# Side-chain replacements in a minibinder against a bacterial YbaK domain protein

The target was a bacterial YbaK/aminoacyl-tRNA synthetase-associated domain-containing protein.

Target sequence: MIEKSITEFLELYKINHEMMECDPDLADTELFCNHYNIPKSNSGNAIIVASKKEPFIYSACLVTAEYKLDVNKTVRKLMGVKRLSFASAEKTKELTNMMIGGVTIVGLPKDLKIYVDNNIQELEYIIIGGGTRSQKIKLPTSELTKIPNVEFIEGLGLPIVS

Starting binder sequence: QNLDGVEFKVTEEMMKEMVESVAEDKKEKIKKFLEKLIEEGTVITSKEFVKMFVDAVGEDKGLSRQIALHVVDDYLEN

Predicted starting complex, target first:
Amino acid sequence: MIEKSITEFLELYKINHEMMECDPDLADTELFCNHYNIPKSNSGNAIIVASKKEPFIYSACLVTAEYKLDVNKTVRKLMGVKRLSFASAEKTKELTNMMIGGVTIVGLPKDLKIYVDNNIQELEYIIIGGGTRSQKIKLPTSELTKIPNVEFIEGLGLPIVS
Amino acid sequence: QNLDGVEFKVTEEMMKEMVESVAEDKKEKIKKFLEKLIEEGTVITSKEFVKMFVDAVGEDKGLSRQIALHVVDDYLEN
């Protein structure tokens, strides 16, 4: 069960957190934030990216809701591959055992690389997915260093401009 | 830096990537939506497309926005 695995992960690594109950109809980070009056700058999107050709390699990337993940330049360079895409929904579930809409960076396999946008460290806290559509996790950003395989990347996200 | 007015047509490659990235229960709906745009040869702006796609998925707006923004950027960089 993914929720139990996430709880065990948080306990194992002694990660301070607040588990927030979430109406599944509000599992989308933007809807969640609007409904609970949380700034979009404190809301994280976790995305699994994949190389397009064998050998398939994967990483998890965290950016805030105000930023677009820079897949084609920054992540591609980090992973050392010619082309990337988002991992399919099926592959994401296989790698993470998480529901789409609840994907998060806690409780991931120990050997999966995690890239976090460096500007997130400037925030007091971040709201991330909780593995299912029924919960979110609030973390002090100082706790992110306790997650194995986290690397902070300058410019991982590009500002979303309208 | 503003992509709002850039026009394009949806390709089959774009459709495949977008359908693969959405939840299973959304795939058929999204495939039909994108197939119609392709069949009709619809010319659409990036801003309109991102909004239409996010609305068509109906859930997971953060993820669906990321998918749409990525696919549009990938198209424009080719």
């Amino acid at each position: 069960m993914i929720e139990k695995s996430i709880t065990e992960f948080l306990e194992l690594y002694k990660i301070n957190h607040e588990m927030m109950e979430c109406d599944p109809d509000l599992a989308d980070t933007e809807l969640f934030c609007n409904h609970y009056n949380i700034p979009k700058s404190n809301s994280g999107n976790a995305i699994i990216v994949a190389s397009k050709k064998e050998p398939f390699i994967y990483s998890a990337c965290l950016v805030t809701a105000e930023y677009k993940l820079d897949v084609n330049k920054t992540v591609r360079k980090l992973m050392g591959v010619k082309r990337l895409s988002f991992a399919s929904a099926e592959k994401t579930k296989e790698l993470t055992n998480m529901m789409i809409g609840g994907v998060t960076i806690v409780g991931l396999p120990k050997d999966l690389k995690i890239y976090v946008d460096n500007n997130i460290q400037e925030l007091e806290y971040i709201i991330i997915g909780g593995g299912t559509r029924s919960q979110k996790i609030k973390l002090p950003t100082s706790e992110l260093t306790k997650i194995p395989n986290v690397e902070f990347i300058e410019g991982l996200g590009l500002p979303i401009v309208s | 830096q503003n992509l709002d007015g850039v026009e394009f047509k949806v390709t089959e490659e774009m459709m495949k990537e977008m359908v693969e990235s959405v939840a299973e229960d959304k795939k058929e709906k999204i495939k039909k939506f994108l197939e119609k745009l392709i069949e009709e040869g619809t010319v659409i702006t990036s801003k309109e497309f991102v909004k239409m796609f996010v609305d068509a998925v109906g859930e997971d707006k953060g993820l669906s926005r990321q998918i749409a923004l990525h696919v549009v950027d990938d198209y424009l960089e080719n």

All structures and binding changes here were predicted computationally, not measured.

## Candidate 1: Glu20Arg

The starting binder was the first template, and its Glu20, in helix 1, made only a backbone-to-backbone hydrogen bond with target Ala89. With arginine there, predicted affinity rose, and this candidate became the template.

Arg20 kept that bond, lay against target Ser88, and hydrogen-bonded to target Ser85 and the backbone of Phe86. Its long side chain probably supplied hydrogen-bond donors that glutamate lacked.

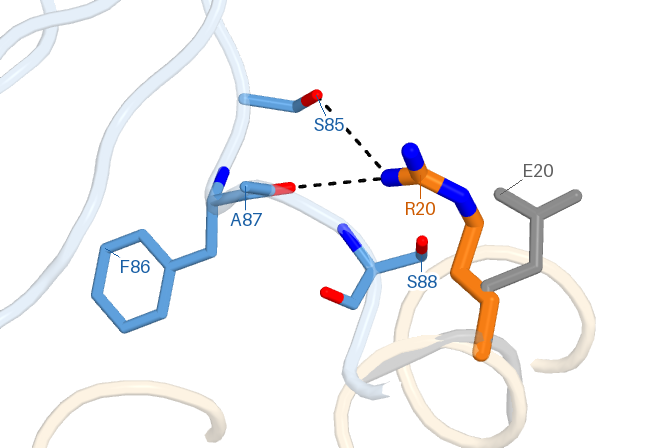
Glu20Arg, with the old side chain in gray, the new one in orange, and target Ser85, Phe86, Ala87 and Ser88 in blue. These views use one predicted model apiece and draw its polar contacts as dashes; a bond that most other predictions lack is treated as absent in the text.

## Candidate 2: Arg20Thr

Threonine replaced the arginine that had reached target Ser85, Phe86 and Ser88. Predicted affinity fell sharply, so Arg20 stayed.

Thr20 retained only the backbone bond to target Ala89, and the binder also lost links to target Arg133 and Asn72. Threonine was presumably too short to reach the strand that arginine had engaged.

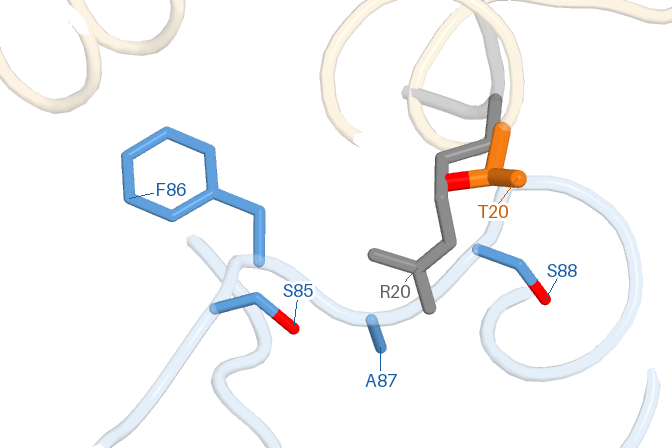
Arg20Thr beside target Ser85, Phe86, Ala87 and Ser88.

## Candidate 3: Gly62Glu and Leu69Tyr

Both replacements were in helix 4, where Gly62 had grazed target Asp28 and Asn45, and Leu69 had rested on target Lys68 and Ile160. The pair was expected neither to help nor to hurt, and the template was unchanged.

Glu62 met target Thr29, Asn45 and Ala65, while Tyr69 kept leucine's partners. Binder Asp74 traded its hydrogen bond to target Asn72 for salt bridges with target Lys52 and Arg83. Gains and losses may have cancelled.

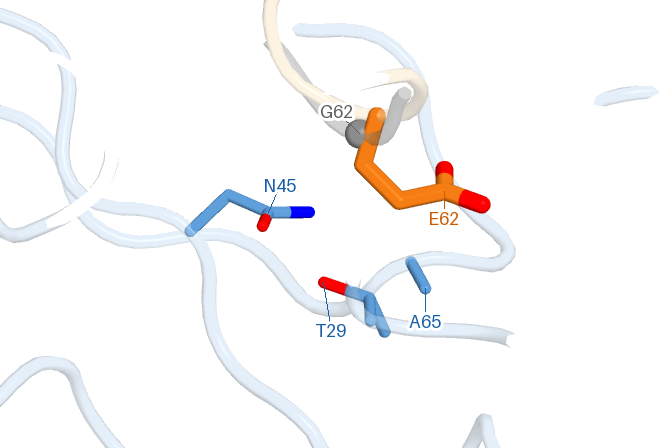
Gly62Glu with target Thr29, Asn45 and Ala65.

## Candidate 4: Ser21Ile and Asp60Asn

Ser21, in helix 1, had only brushed target Phe86, Ala87 and Ala89. The binder's loop residue Asp60 had a backbone hydrogen bond to target Asp28, a contact with Gly101 and a salt bridge with Arg133. The model rated this candidate more likely to bind, and it became the template.

Ile21 packed against target Phe86 and took over the backbone bond to Ala89 from binder Arg20. Asn60 kept only the Asp28 bond, while binder Glu17 gained links to target Lys52 and Ser85. Covering an aromatic ring with a hydrophobic side chain was a plausible source of the gain, but neither replacement was tested alone.

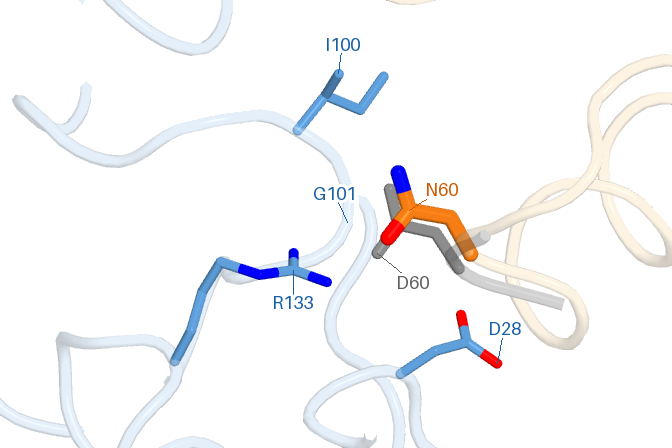
Asp60Asn among target Asp28, Ile100, Gly101 and Arg133.

## Candidate 5: Gly62Glu and Glu77Asp

In helix 4, the Gly62 backbone had hydrogen-bonded to target Asp28, and Glu77 had hardly reached target Asn72. Predicted affinity stayed about level, and neither replacement was kept.

Glu62 gave up that bond and touched target Thr29 and Ala65, but sat near target Glu30, where repulsion may have offset the packing. Asp77 made no lasting contact.

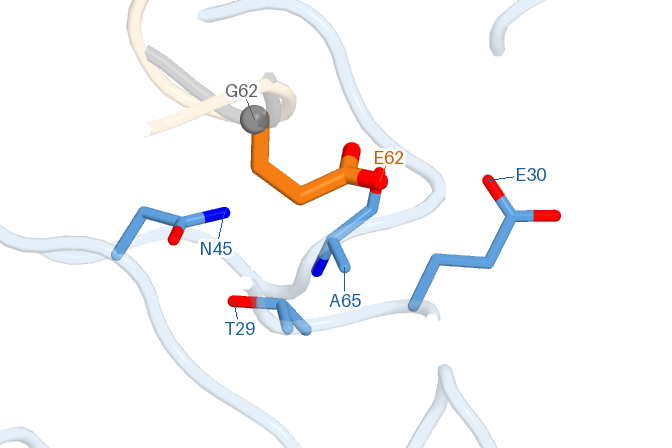
Gly62Glu with target Thr29, Glu30, Asn45 and Ala65.

## Candidate 6: Lys61Asn, Arg65Lys, His70Arg and Glu77His

Along helix 4, Lys61 had contacted target Asp28, Arg65 had paired with target Glu30, and Glu77 had skimmed target Asn72. His70 had sat against target Val71, Ser85 and Phe86, hydrogen-bonding to the serine. Together the replacements were expected to hurt, so the template stood.

Asn61 bonded to target Asn45, Gly101 and Lys136, Lys65 exchanged the salt bridge for contact with target Ile160, and His77 found no stable partner. Arg70 left target Ser85 for Asn72 and the Leu84 backbone. The new hydrogen bonds apparently did not repay what was disturbed, though no single replacement could be blamed.

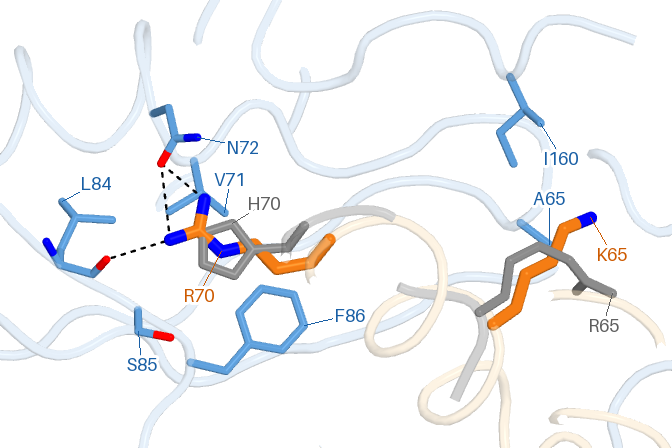
His70Arg and Arg65Lys with target residues including Val71, Asn72, Leu84, Ser85, Phe86 and Ile160.

## Candidate 7: Arg20Lys

Lysine replaced Arg20, whose side chain had been hydrogen-bonded to the backbone of target Phe86. By the model, this candidate was much less likely to bind, and it was dropped.

Lys20 made only a backbone bond to target Ala89, which binder Ile21 lost. Positive charge alone was evidently insufficient, suggesting that the reach and geometry of arginine's guanidinium group mattered.

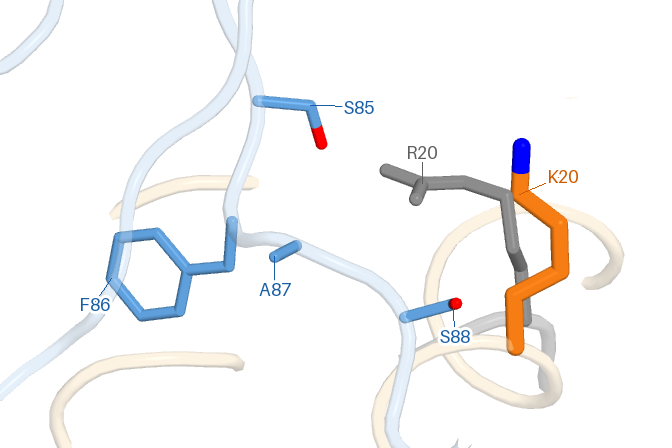
Arg20Lys alongside target Ser85 through Ser88.

## Candidate 8: Lys27Arg

Lys27, in helix 2, had formed a salt bridge with target Glu90. Arginine made no appreciable difference to predicted affinity, and the template kept lysine.

Arg27 formed the same bridge, so either positive side chain seemed adequate here.

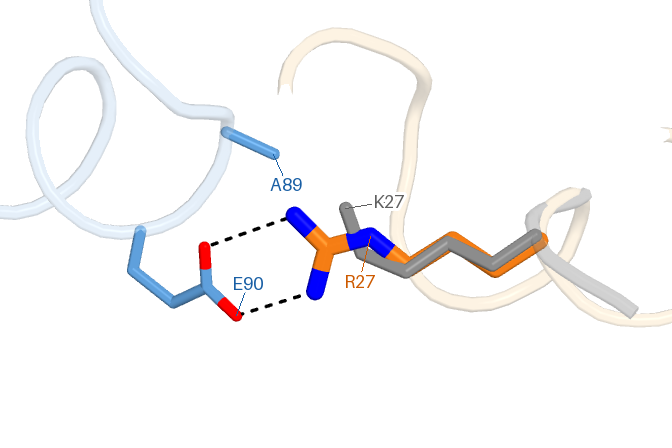
Lys27Arg near target Ala89 and Glu90.

## Candidate 9: Glu24Arg and His70Tyr

Glu24, in helix 2, had lain near the like charge of target Glu90, while His70 had contacted target Val71, Ser85 and Phe86. Predicted affinity fell, and both replacements were discarded.

Arg24 formed a salt bridge with target Glu90, and Tyr70 kept histidine's contacts while adding a bond to the target Leu84 backbone. These attractive-looking contacts did not explain the decline. Binder Asp73 stopped packing against target Lys68, but that had also happened in candidate 3 at no net cost.

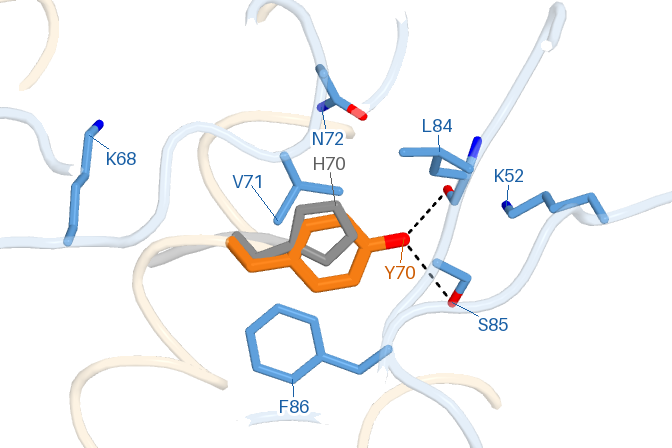
His70Tyr with target residues including Lys68, Val71, Leu84, Ser85 and Phe86.

## Candidate 10: Glu24Val and Gln66Val

Valines replaced Glu24, near target Glu90, and Gln66 in helix 4. The glutamine had packed against target Ile47 and Phe86 and hydrogen-bonded to the backbone of target Tyr67 and Leu69. The model judged binding less likely, leaving the template in place.

Val24 touched target Glu90, while Val66 retained only target Phe86. Valine's side chain cannot hydrogen-bond, so the lost bonds at position 66 were a likely cause, although not an isolated one.

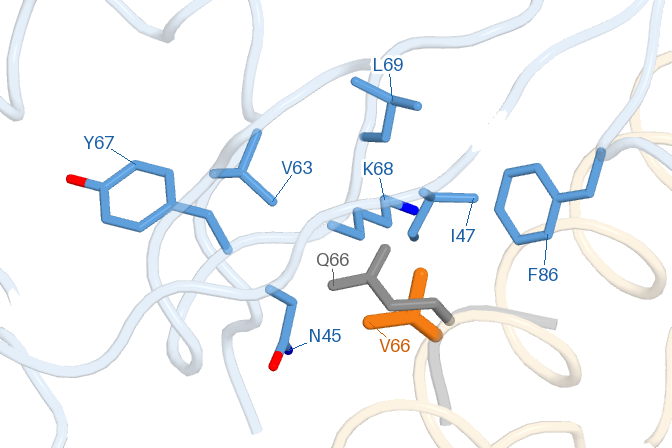
Gln66Val with target residues including Ile47, Tyr67, Leu69 and Phe86.

## Candidate 11: Lys61Tyr and Asn78Met

Lys61 had leaned on target Asp28 and bonded to it through the backbone, whereas the binder's terminal Asn78 had no regular partner. Predicted affinity hardly moved, and the pair was not carried forward.

Tyr61 only grazed target Ala27 and Asp28, and Met78 remained unengaged. The lysine's contacts therefore appeared dispensable.

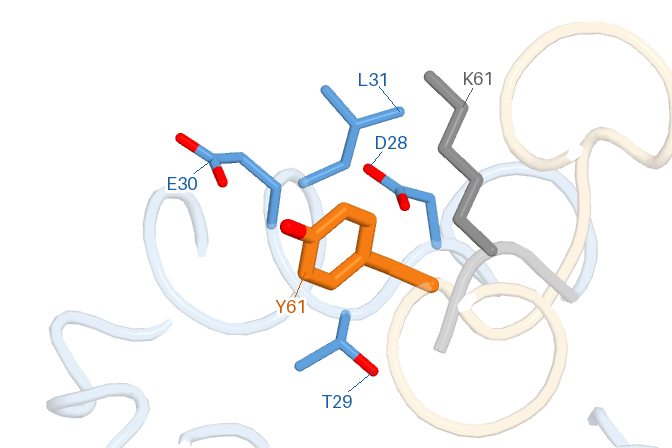
Lys61Tyr beside target Asp28, Thr29, Glu30 and Leu31.

## Candidate 12: Glu17Met and Arg20Ile

In helix 1, Glu17 had made a salt bridge with target Lys52 and a hydrogen bond with Ser85, and Arg20 had bonded to the target Phe86 backbone. These replacements were expected to hurt badly, and the template was retained.

Met17 scarcely reached glutamate's partners, while Ile20 touched target Ser88 and made the backbone bond to Ala89. Given candidates 2 and 7, losing arginine could have accounted for the drop, leaving the cost at position 17 unknown.

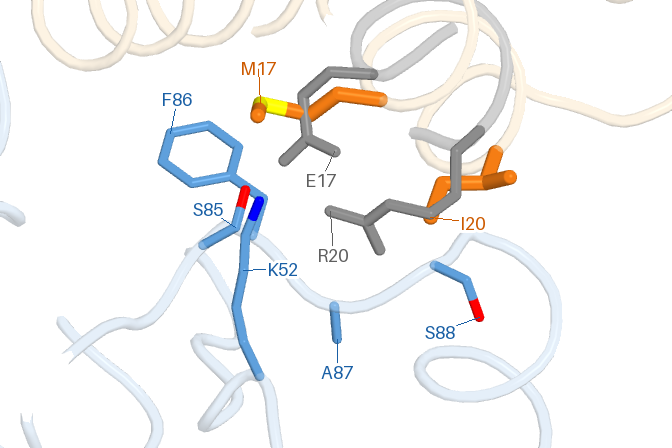
Arg20Ile and Glu17Met with target Lys52 and Ser85 through Ser88.

## Candidate 13: Ala23Glu

Ala23, in the loop after helix 1, had made glancing contact with target Ala89 and Ile100. With glutamate, the binder was about as likely to bind, by the model, so alanine stayed.

Glu23 packed against both residues. Placing a charge beside nonpolar groups may have cancelled the benefit of closer contact.

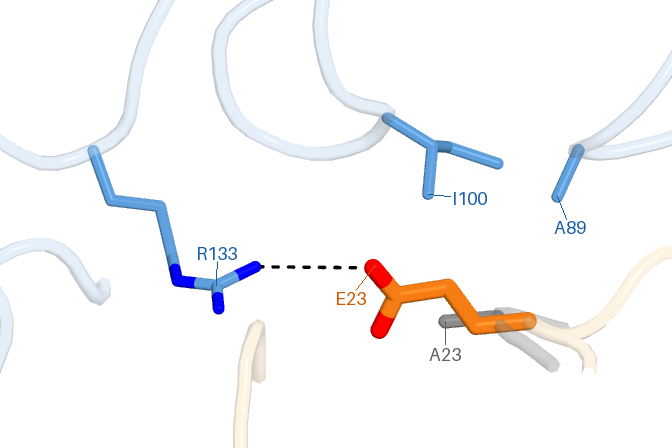
Ala23Glu near target Ala89, Ile100 and Arg133.

## Candidate 14: Ala23Pro, Asp25Glu, Gly62Glu and Leu63Trp

Ala23 had skimmed target Ala89 and Ile100, and Asp25, in helix 2, had no persistent contact. In helix 4, Gly62 had bonded to target Asp28 and Leu63 had rested on target Ile100. Predicted affinity rose, and all four replacements entered the template.

Trp63 spanned target Ala89 and Ile100, and Pro23 also met that alanine. Glu62 lay against target Thr29 and Asn45, while Glu25 stayed free. Fuller coverage of the nonpolar patch probably contributed, and proline may have stiffened the loop, but the individual effects were not separated.

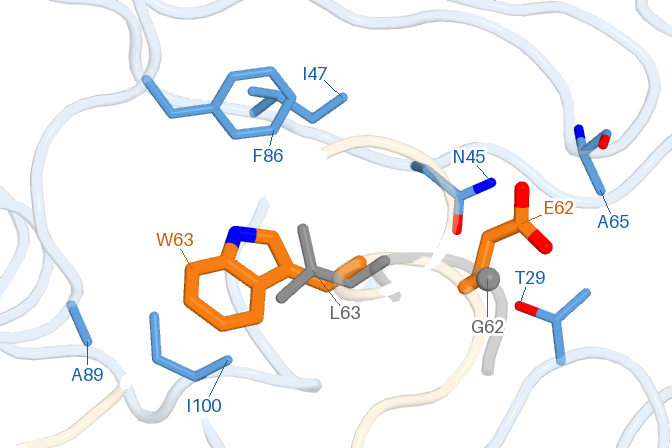
Leu63Trp and Gly62Glu with target residues including Thr29, Asn45, Ala89 and Ile100.

## Candidate 15: Gln66Glu and Asp74Asn

Gln66 had bonded to the backbone of target Tyr67 and Leu69, and Asp74, further along helix 4, to target Asn72. A steep fall in predicted affinity followed, and neither replacement was adopted.

Glu66 packed against target Ile47, Lys68 and Phe86 without those bonds, and Asn74 touched target Asn72 without its bond. Glutamate has nearly glutamine's shape but cannot donate to backbone carbonyls. That was a likely problem, though position 74 may have shared the cost.

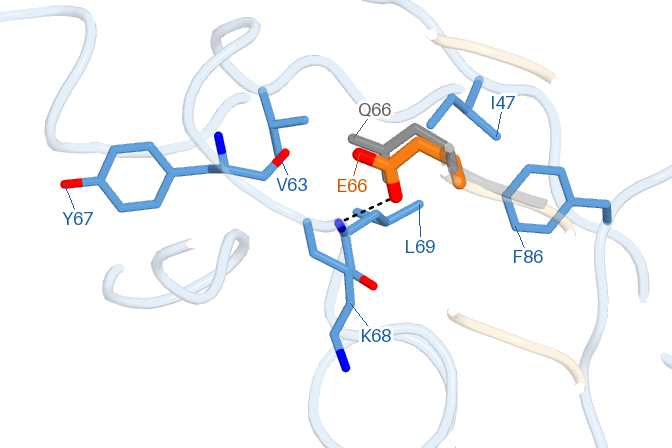
Gln66Glu among target Ile47, Val63, Tyr67, Lys68, Leu69 and Phe86.

## Candidate 16: Arg20Glu, Ile21Leu, Glu62Gly and Gln66Asn

Arg20 and Ile21 had both engaged target Phe86, Glu62 had touched target Thr29 and Asn45, and Gln66 had bonded to target Tyr67 and Leu69. The model made this candidate far less likely to bind, so the template remained.

Glu20 merely brushed target Ser88 and Gly62 lost contact, while Leu21 kept isoleucine's partners and added target Ser88. Asn66 preserved the packing but missed the hydrogen bonds, presumably because its amide fell short. Losing bonds to the target backbone from both positions 20 and 66 offered the simplest explanation.

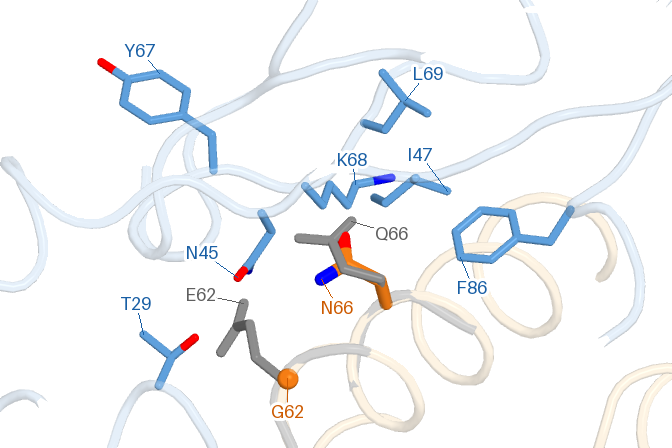
Gln66Asn and Glu62Gly with target residues including Thr29, Asn45, Tyr67 and Leu69.

## Candidate 17: His70Gly

Glycine removed the side chain that had covered target Val71 and Phe86 and hydrogen-bonded to Ser85. Predicted affinity was essentially unchanged, and the template kept histidine.

The Gly70 backbone bonded to target Asn72, and the binder's own Val71 came against target Phe86. Either these contacts compensated, or histidine had contributed less than its contacts suggested.

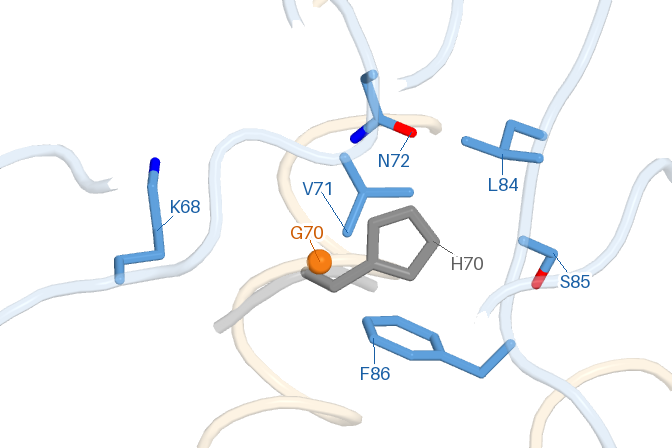
His70Gly with target Lys68, Val71, Asn72, Leu84, Ser85 and Phe86.

## Candidate 18: Lys9Gln

Lys9 sat in a binder loop with no sustained target contact. Glutamine was expected to have little effect and was not kept.

Gln9 was likewise unengaged, as suited a position away from the interface.

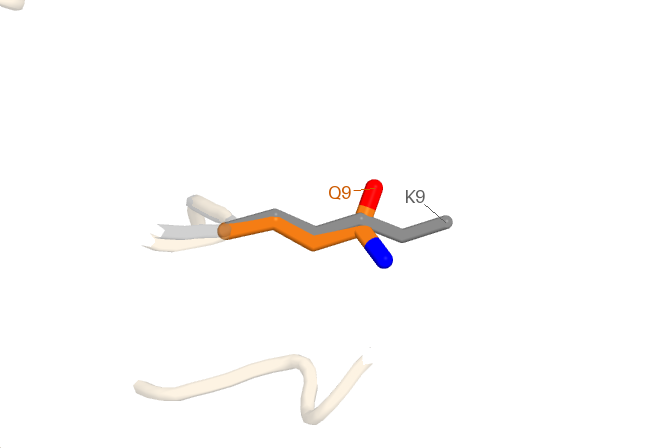
Lys9Gln, with no target residue near enough to be drawn.

## Candidate 19: Arg65Glu

In this template, Arg65 of helix 4 had rested against target Ile160. Reversing its charge left predicted affinity about where it was, and arginine stayed.

Glu65 barely reached that isoleucine, while binder Gln66 and His70 gained packing against target Lys68 and Ser85, respectively. The arginine's contact was probably peripheral.

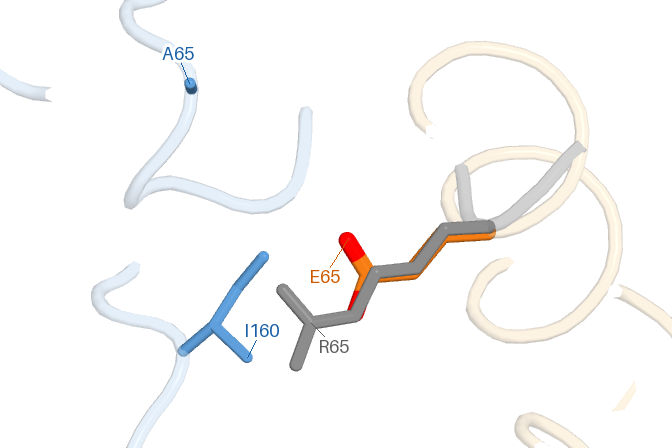
Arg65Glu near target Ala65 and Ile160.

## The best design and what the predictions favored

Candidate 14 was the best design, with predicted affinity far above that of the starting binder and a confidently modelled interface. It carried Glu20Arg, Ser21Ile, Ala23Pro, Asp25Glu, Asp60Asn, Gly62Glu and Leu63Trp.

Final binder sequence: QNLDGVEFKVTEEMMKEMVRIVPEEKKEKIKKFLEKLIEEGTVITSKEFVKMFVDAVGENKEWSRQIALHVVDDYLEN

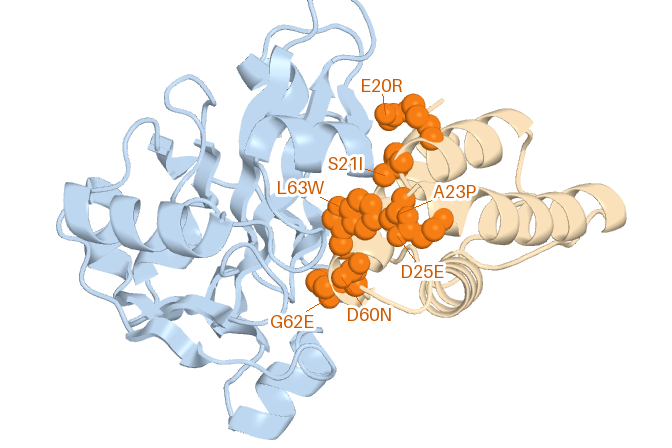
The final complex, with the target in pale blue, the binder in pale orange, and side chains that differ from the start as orange spheres.

Above all, the predictions favored binder side chains that hydrogen-bonded to the target's backbone. The clearest case was Arg20, reaching target Phe86, where lysine, threonine and glutamate each did worse. Gln66 appeared to play the same role at target Tyr67 and Leu69. Every candidate that replaced it lost those bonds and fell in predicted affinity, although each carried other replacements too.

Around these anchors, the favored designs placed hydrophobic side chains on nonpolar target surface: Ile21 on target Phe86, Pro23 on target Ala89, and Trp63 across target Ala89 and Ile100. The support for these came only from combined replacements. Binder positions 9, 27, 61, 62, 65, 69 and 78 looked more tolerant, and position 70 accepted glycine, whereas the larger arginine and tyrosine there appeared only in candidates expected to hurt.

The predictions argued against even conservative replacements at the anchors, such as lysine at 20 or glutamate or asparagine at 66. They also gave little reason to trust an extra salt bridge or contact for its own sake, favoring instead donors of the right length and geometry with nonpolar packing beside them.